How does a small helical protein hold on to a surface where greasy and polar side chains lie side by side? This site on the arsenate-mycothiol transferase ArsC2 from Clostridiaceae mixes leucine, isoleucine, valine and proline with asparagine, serine and charged groups. A binder has to cover the former without leaving the latter short of hydrogen-bond partners.

The target sequence is: MEKKVLFLCSQNAARSQMAEAILNIKGKGRFIAYSAGLNPASKIDSFAIEAMKRDDIDISCKKPKAFMEFGNVNFDFIITLCDKAINECPNCSIDTVTVHWGITDPINFKGTDEEKLESYIKIKKDIMTRINVFLSIPIGKLNKLSLETNMQELENLLNLSLI

The starting design, a 90-residue minibinder, is: MSEEEEEEEEEYENELEILILQYVVQARRGPIVEEALEEVSENFREVVREYGDFDSLLEIVDRIGEKYGLRDDRGFQVLRSRVRRIAEER

Here is the predicted structure of the unmutated complex.
Amino acid sequence: MEKKVLFLCSQNAARSQMAEAILNIKGKGRFIAYSAGLNPASKIDSFAIEAMKRDDIDISCKKPKAFMEFGNVNFDFIITLCDKAINECPNCSIDTVTVHWGITDPINFKGTDEEKLESYIKIKKDIMTRINVFLSIPIGKLNKLSLETNMQELENLLNLSLI
Amino acid sequence: MSEEEEEEEEEYENELEILILQYVVQARRGPIVEEALEEVSENFREVVREYGDFDSLLEIVDRIGEKYGLRDDRGFQVLRSRVRRIAEER
């Protein structure tokens, strides 16, 4: 049975939408990905749509959703992408693995449209790296504490990157 | 360089990067286990054979080690020693 993963950020307009789409493609057969926001935006971010088109992934029909809309879903993993979501993880079960990927919010970047798009592409690549690492974890061989420890150590290494 | 060639080189390095990070984190949790080291070594061989690039392998591994500050990491050093042998086997 496929594991259920929730990506949670503030607005569900860019970061979590990109993460959901990427994991549903790369993790097909192993994972089913979802995404939500604490304070969802009215629409998906146009720069996120354009960044994903670079990989031939169409997210233009996706709509931001509130976390509370998944009240009956038992998630195996909840992955938070913004600091505010760490303290706002309602409905976590004792078996849910939780981890935080501190991904910069691209909405606040200033610049030309091209510079903004490049910031979204960089964020997409950061998410892709974390998803590739996540897919390498032998989740069937680890208990919850070991999974959370493994994922936190990997995140620590990724944040030490000097690029 | 074509966009396709750049993507293939990036993918090769990304796959090696994943193997290194996964092994290093595993090795930090306990003693070096020969079976685990041999398993990751075979995964390295498989990736290198798929992309056909033995000549740059050790340079890529060292670049990844520097990127993540792993030069003095015990697990990284053990893995690097095995990768040197893989580079020599072709």
């Amino acid at each position: 049975m496929e594991k259920k993963v929730l990506f949670l950020c503030s607005q569900n307009a860019a970061r979590s939408q990109m993460a959901e789409a990427i994991l549903n493609i790369k993790g097909k057969g192993r994972f089913i990905a979802y995404s939500a926001g604490l304070n969802p935006a009215s629409k998906i971010d146009s720069f996120a749509i354009e960044a994903m088109k670079r990989d031939d992934i169409d997210i233009s029909c996706k709509k931001p959703k509130a976390f509370m809309e998944f009240g009956n879903v038992n998630f195996d993993f909840i992955i938070t992408l913004c600091d505010k979501a760490i303290n706002e993880c309602p409905n976590c079960s004792i078996d849910t693995v939780t981890v935080h990927w501190g991904i910069t919010d691209p909405i606040n970047f200033k610049g030309t449209d091209e510079e903004k798009l490049e910031s979204y592409i960089k964020i997409k690549k950061d998410i892709m790296t974390r998803i590739n690492v996540f897919l390498s974890i032998p989740i069937g061989k680890l208990n919850k504490l070991s999974l959370e420890t493994n994922m936190q150590e990997l995140e620590n290494l990724l944040n030490l990157s000097l690029i | 360089m074509s966009e396709e060639e750049e993507e293939e080189e990036e993918e090769y390095e990304n796959e090696l990067e994943i193997l290194i990070l996964q092994y290093v984190v595993q090795a930090r949790r306990g003693p070096i286990v020969e079976e685990a080291l041999e398993e990751v070594s075979e995964n390295f061989r498989e990736v290198v054979r798929e992309y056909g690039d033995f000549d740059s392998l050790l340079e890529i591994v060292d670049r990844i080690g520097e990127k993540y500050g792993l030069r003095d990491d015990r697990g990284f050093q053990v893995l690097r020693s095995r990768v040197r042998r893989i580079a020599e086997e072709r």

Every structure and outcome here is a model's prediction, and none comes from an experiment. Each variant is made from the working design, the best so far, and compared with it. Mutations are always in the binder, and residues numbered above 90 always belong to the target.

Is it true that changing valine 25 to leucine and tyrosine 68 to threonine would leave binding unaffected? Val25, in helix 1, rests against the target's Asn150, Glu153 and Leu154, while Tyr68, in helix 3, covers Leu157, Leu158 and Ser161. No, predicted binding drops, and the starting design stays. The variant cannot be placed reliably on the target. Crowding at 25 or lost coverage at 68 could be responsible.

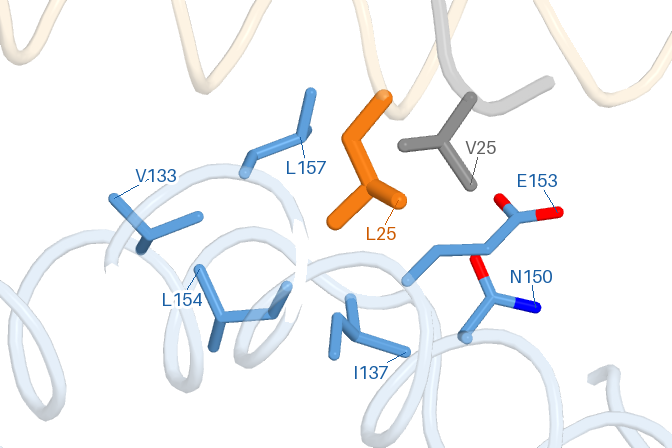
Valine 25 to leucine near Asn150, Glu153 and Leu154, with the old side chain gray, the new one orange and target residues blue. Throughout, dashed lines are the polar contacts of just the one model drawn; the text goes by what most predictions agree on, which may be fewer bonds.

With glutamine 22 changed to threonine, does the binder become less sticky? Gln22, in helix 1, lies against the target's Ser136. No, it is predicted to be about equally sticky, and the mutation is not kept. Thr22 adds a hydrogen bond to Ser136, while the binder's Leu21 loses contact with Leu157, so gain and loss may cancel.

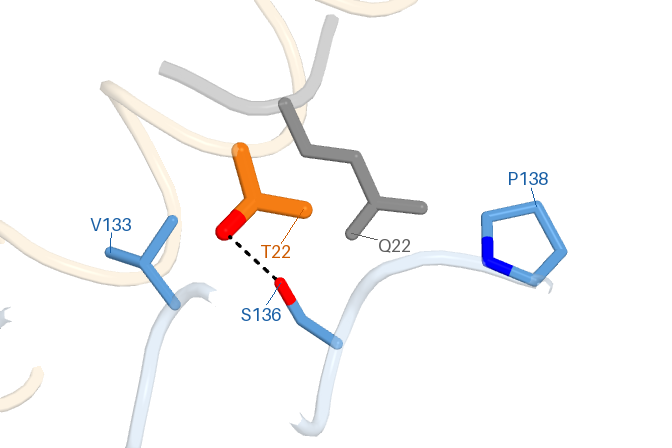
Glutamine 22 to threonine, with target Val133, Ser136 and Pro138.

Could tyrosine 68 to alanine, which removes the ring lying over Leu157, Leu158 and Ser161, weaken the interaction? Yes, it is predicted to weaken it, so Tyr68 stays. No dependable bound arrangement emerges. A methyl group is probably too small to cover the target's leucines as the ring does.

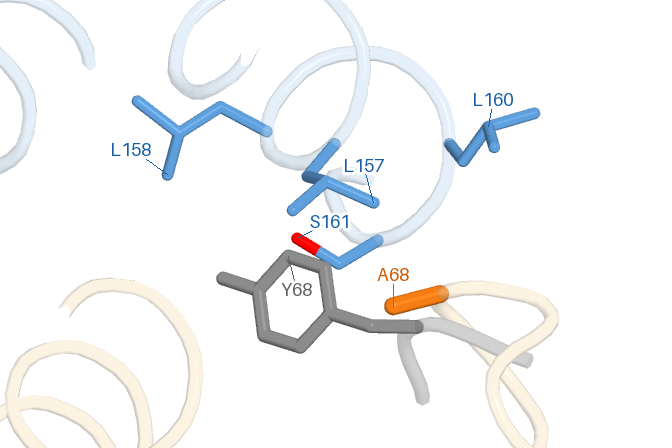
Tyrosine 68 to alanine, with target Leu157, Leu158, Leu160 and Ser161.

What verdict would you give tyrosine 68 to glutamate, which trades the ring on that same leucine patch for an acid? Unfavourable; computed binding goes down, and the variant is set aside. The binder's placement is again uncertain. A carboxylate is costly to strip of water, which plausibly makes it a poor partner for leucines.

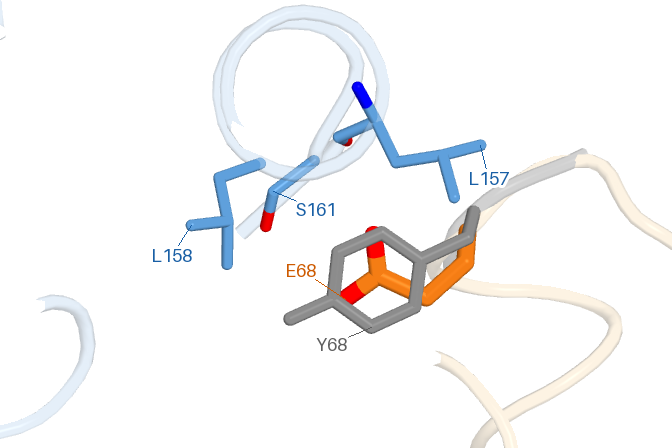
Tyrosine 68 to glutamate, laid onto the earlier design's pose, with target Leu157, Leu158 and Ser161.

How would glutamine 22 to tryptophan, together with arginine 29 to tyrosine, change the interaction? Gln22 touches Ser136, and Arg29, in the loop after helix 1, hydrogen-bonds to Ser146. The pair is expected to weaken it and is dropped. There is no trustworthy pose to read contacts from. Bulky rings may fit poorly beside these serines, but neither mutation can be blamed alone.

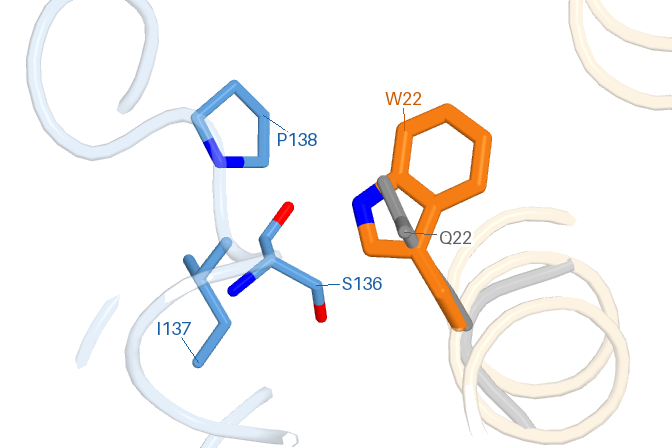
Glutamine 22 to tryptophan, with target Ser136, Ile137 and Pro138.

Plainly, does glutamate 66 to aspartate help or harm? Glu66, in helix 3, only grazes the target's Leu162. Neither, really: predicted binding is about level, and the working design stands. The shorter Asp66 has no lasting contact with the target, suggesting that the original touch contributes little.

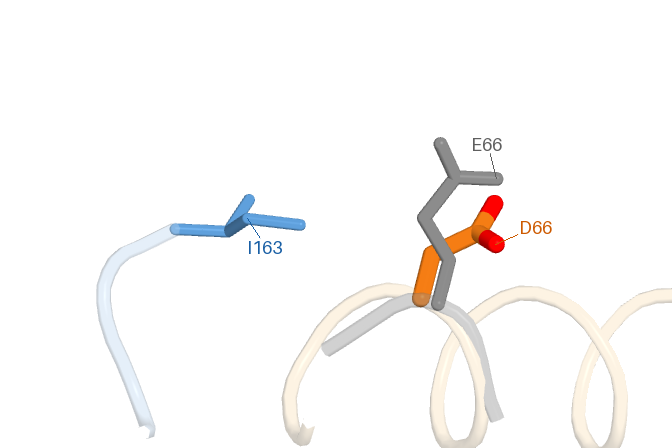
Glutamate 66 to aspartate, with target Ile163.

Is it true that valine 25 to glutamate, at the position facing Asn150, Glu153 and Leu154, would make no difference? No, modelled binding drops, and Val25 remains. The complex is too uncertain to interpret, though an acid could repel Glu153 and would suit Leu154 poorly. With the earlier leucine variant, this hints at a preference for a compact nonpolar side chain.

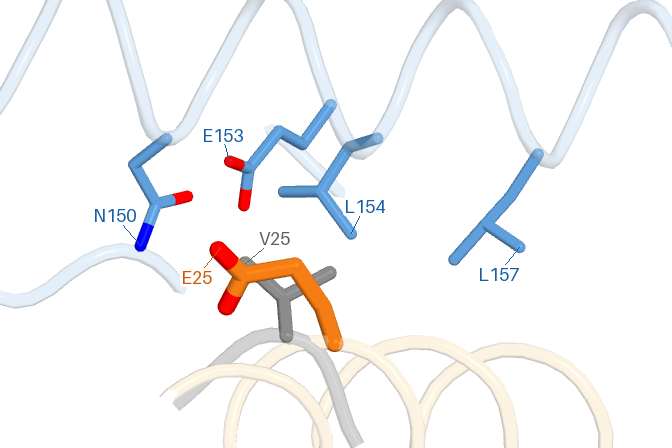
Valine 25 to glutamate, with target Asn150, Glu153, Leu154 and Leu157.

Does isoleucine 18 to alanine make the binder less sticky? Ile18, in helix 1, sits against the target's Asn132 and Val133. No, it is predicted to become far stickier, and this variant becomes the working design.

Ala18 keeps the same neighbours, and the changes appear elsewhere. The binder's Gln22 and Glu39 now reach Pro138, and its Ala36 meets Leu142, while Lys67 lets go of Ser161 and Tyr68 of Leu157. The likely explanation is that isoleucine props helix 1 away from the target, whereas alanine lets the binder settle and brings helix 2 into play.

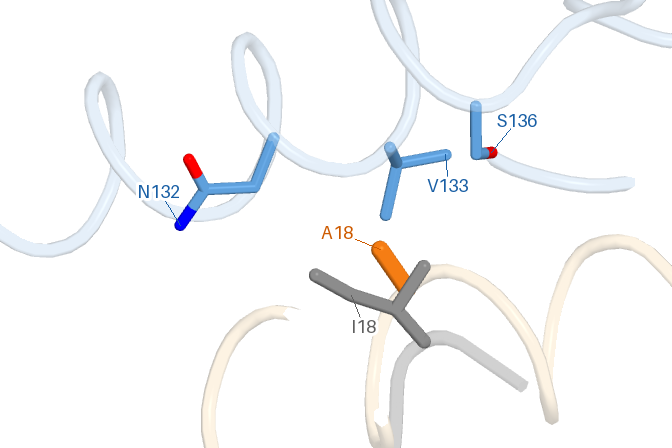
Isoleucine 18 to alanine, with target Asn132, Val133 and Ser136.

Could isoleucine 32 to asparagine, with alanine 36 to tyrosine, weaken the interaction? Ile32, in the loop, brushes Ser146, and Ala36, in helix 2, nestles against Pro138 and Leu142. Yes, the prediction is a large loss, and neither mutation is kept.

Asn32 makes no steady contact, and Tyr36 only skims Ser136 and Pro138. Arg29 gains a salt bridge to Glu153, but Gln22 loses the hydrogen bonds it makes to Ser136 and Asn150 in the working design, and Val33 leaves Leu142. The ring may wedge the surfaces apart, although the loop mutation could also contribute.

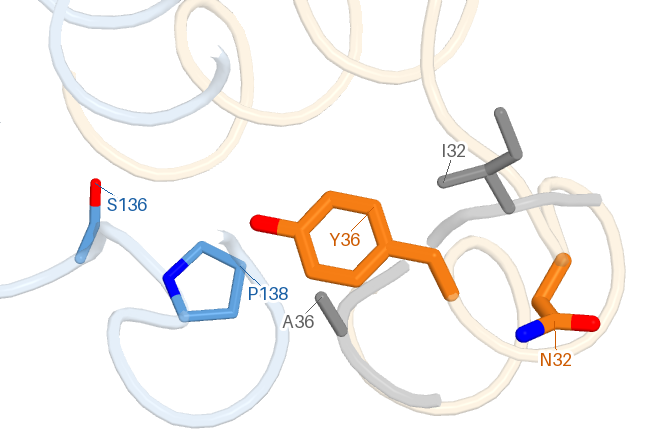
Alanine 36 to tyrosine and isoleucine 32 to asparagine, with the old binder laid onto the new pose beside target Ser136 and Pro138.

What is the verdict on glutamine 22 to serine? Gln22 now hydrogen-bonds to Ser136 and Asn150 and lies along Ser136, Ile137 and Pro138. Strongly unfavourable; predicted binding falls a long way, so Gln22 stays.

Ser22 merely touches Ser136. The binder's Val33, Glu35 and Ala36 lose contact with Leu142, Lys141 and Pro138 respectively. A new salt bridge from Glu10 to Lys125, and contacts from Gln26 to Pro138 and Lys67 to Ser161, do not compensate. Serine seems too small to anchor this part of the interface.

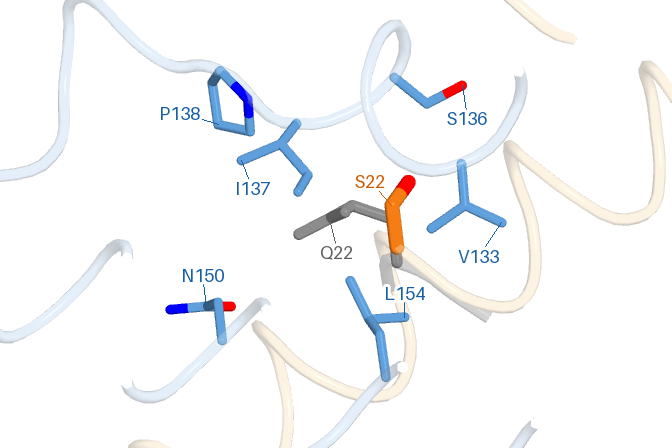
Glutamine 22 to serine, with target Ser136, Ile137, Pro138 and Asn150.

How would glutamine 22 to threonine, joined by glutamine 26 to leucine, change the interaction? Gln22 links Ser136 and Asn150, while the binder's Gln26, a turn along helix 1, lightly meets Pro138, Leu142 and Asn150. The pair is predicted to strengthen it, and both mutations enter the working design.

Thr22 hydrogen-bonds to Ser136 and fits against it and Ile137, while Leu26 rests on Asn150. Ala18 gains a backbone hydrogen bond to Ser136, and Arg29 trades contact with Thr149 for a hydrogen bond to Asn150, though Glu35 loosens from Lys141. Threonine offers serine's hydroxyl plus a methyl group, which may improve the fit. Since it was neutral in the starting design, the gain could come from Leu26, from the pairing, or from threonine alongside Ala18.

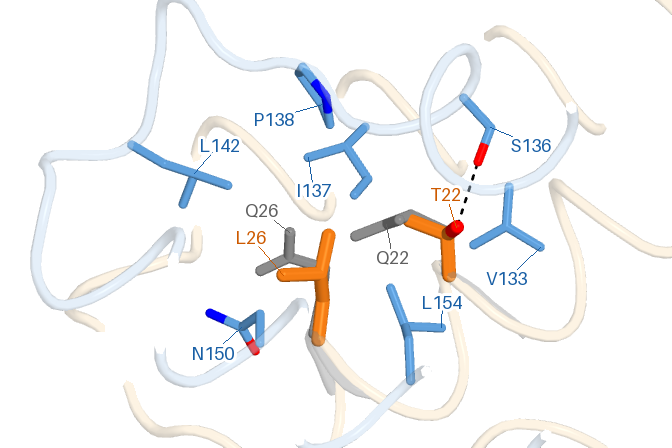
Glutamine 22 to threonine and glutamine 26 to leucine, with target Ser136, Ile137, Pro138, Leu142 and Asn150.

Does alanine 18 to phenylalanine, with valine 40 to isoleucine, help or harm? Ala18 touches Asn132 and Val133 and bonds through its backbone to Ser136, and Val40, in helix 2, meets Pro138. It harms predicted binding greatly, and the pair is discarded. Both new side chains keep their packing partners, but the Ser136 backbone bond disappears and Lys67 slips off Ile163. Bulk at 18 probably pushes the helix outward, though Ile40 may share the blame.

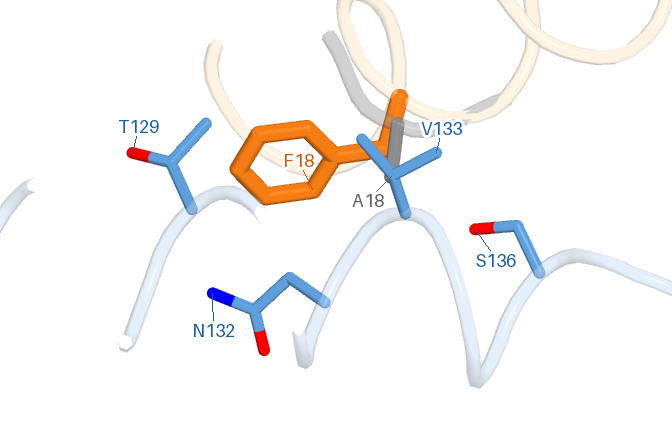
Alanine 18 to phenylalanine, with target Thr129, Asn132, Val133 and Ser136.

Is it true that alanine 18 to isoleucine and threonine 22 to asparagine would leave binding as it is? Both old residues hydrogen-bond to Ser136, with Ala18 also against Asn132 and Val133, and Thr22 against Ile137. No, computed binding drops sharply, and the working design holds. Ile18 still meets Asn132 and Val133, but Asn22 only touches Ser136. The hydrogen bonds to that serine vanish, as does Arg29's to Asn150. This again fits a need for close approach, without separating the two mutations.

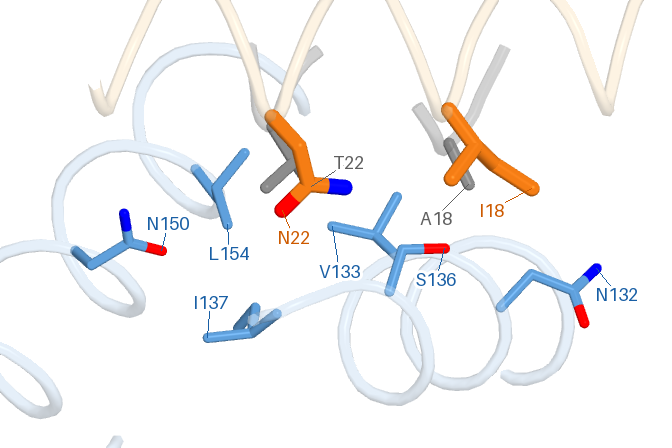
Threonine 22 to asparagine and alanine 18 to isoleucine, with target Asn132, Val133, Ser136 and Ile137.

With glutamate 17 to tyrosine and glutamate 35 to asparagine, is the binder less sticky? Glu17, in helix 1, just reaches Thr129, and Glu35, in helix 2, just reaches Lys141. Yes, it is predicted to be less sticky, so both glutamates stay. Tyr17 lies against Thr129 and Val133 and hydrogen-bonds to Asn132, while Asn35 remains marginal. These added contacts do not explain the loss; removing negative charge may matter.

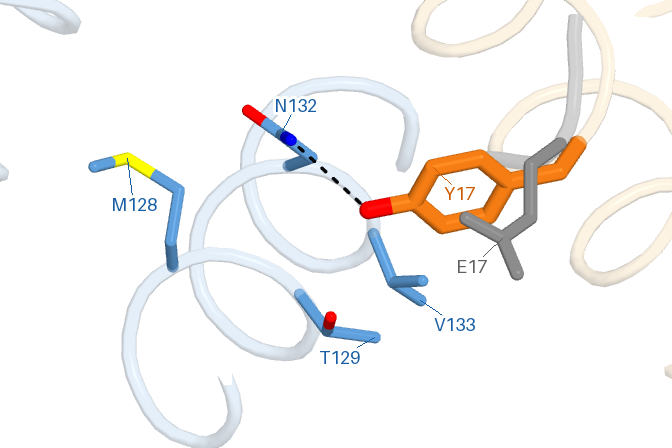
Glutamate 17 to tyrosine, with target Met128, Thr129, Asn132 and Val133.

Could glutamate 35 to aspartate, with glutamate 88 to arginine, weaken the interaction? Glu35 grazes Lys141, and Glu88, in helix 4, has no regular target partner. Unlikely; predicted binding stays similar, and the pair is not adopted. Asp35 keeps the charge and the faint contact, and Arg88 stays disengaged, so the target probably sees little difference.

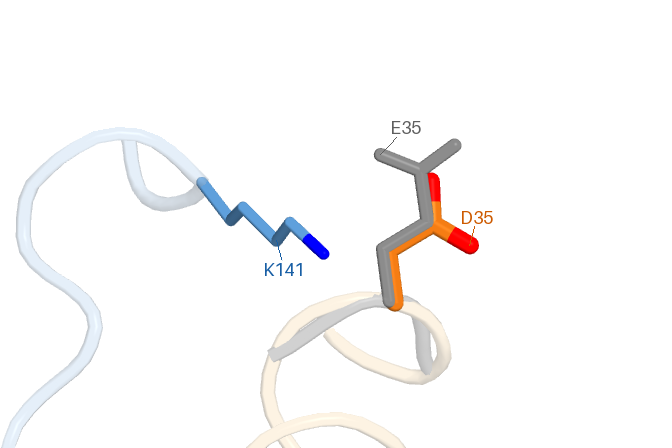
Glutamate 35 to aspartate, with target Lys141.

What verdict goes to glutamate 15 to arginine with lysine 67 to arginine? Glu15, in helix 1, makes no stable target contact. Lys67, in helix 3, touches Ile163 and shares a backbone-to-backbone hydrogen bond with Leu162. Neutral; modelled binding is essentially flat, and the working design is unchanged. Arg15 finds no partner, and Arg67 preserves lysine's interactions, presumably because the side chains are alike and the bond uses only backbone atoms.

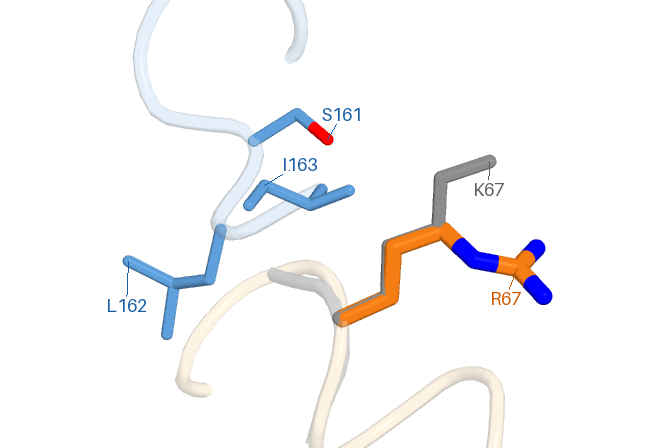
Lysine 67 to arginine, with target Ser161, Leu162 and Ile163.

How would glutamate 66 to arginine, with lysine 67 to arginine, change the interaction? Glu66 skims Leu162, while Lys67 holds Leu162 and Ile163. It is not expected to change much, and neither mutation is carried forward. Arg66 still only skims Leu162, and Arg67 keeps the backbone bond but loses Ile163. This edge appears tolerant of side-chain changes.

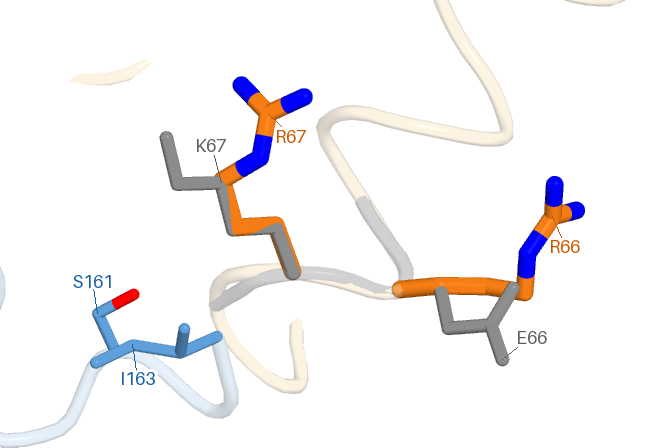
Lysine 67 to arginine and glutamate 66 to arginine, with target Ser161 and Ile163.

Which design comes out best overall? It carries isoleucine 18 to alanine, glutamine 22 to threonine and glutamine 26 to leucine. Its predicted binding is far better than the starting design's, and its interface is modelled with confidence.

Its sequence is: MSEEEEEEEEEYENELEALILTYVVLARRGPIVEEALEEVSENFREVVREYGDFDSLLEIVDRIGEKYGLRDDRGFQVLRSRVRRIAEER

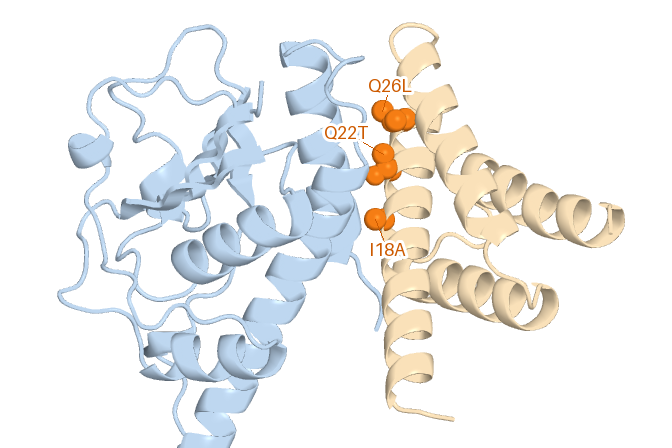
The whole final complex, with the target pale blue, the binder pale orange and side chains that differ from the start as orange spheres.

So what does this target want from a binder? The predictions favour a first helix lying close against the target around Ser136. That means tiny alanine at binder position 18, the clearest single gain, and a side chain at 22 that both packs and hydrogen-bonds, best seen with threonine accompanied by Leu26. They also favour compact, nonpolar Val25 near Leu154 and the Tyr68 ring over Leu157 and Leu158.

Around this core, the binder's small nonpolar Val33, Ala36 and Val40 cover the patch formed by Pro138 and Leu142, Leu21 meets Leu157, and Arg29 and the Lys67 backbone supply hydrogen bonds. Modelled salt bridges, untested by mutation, join binder Glu11, Arg28 and Glu39 to target Lys26, Glu153 and Lys141 respectively.

The substitutions tried at 15, 66, 67 and 88 make little predicted difference. The predictions argue against bulk at 18, serine at 22, an acid at 25 and loss of the ring at 68, and more tentatively, since these come only in pairs of mutations, against new aromatic rings at 17, 22, 29 and 36.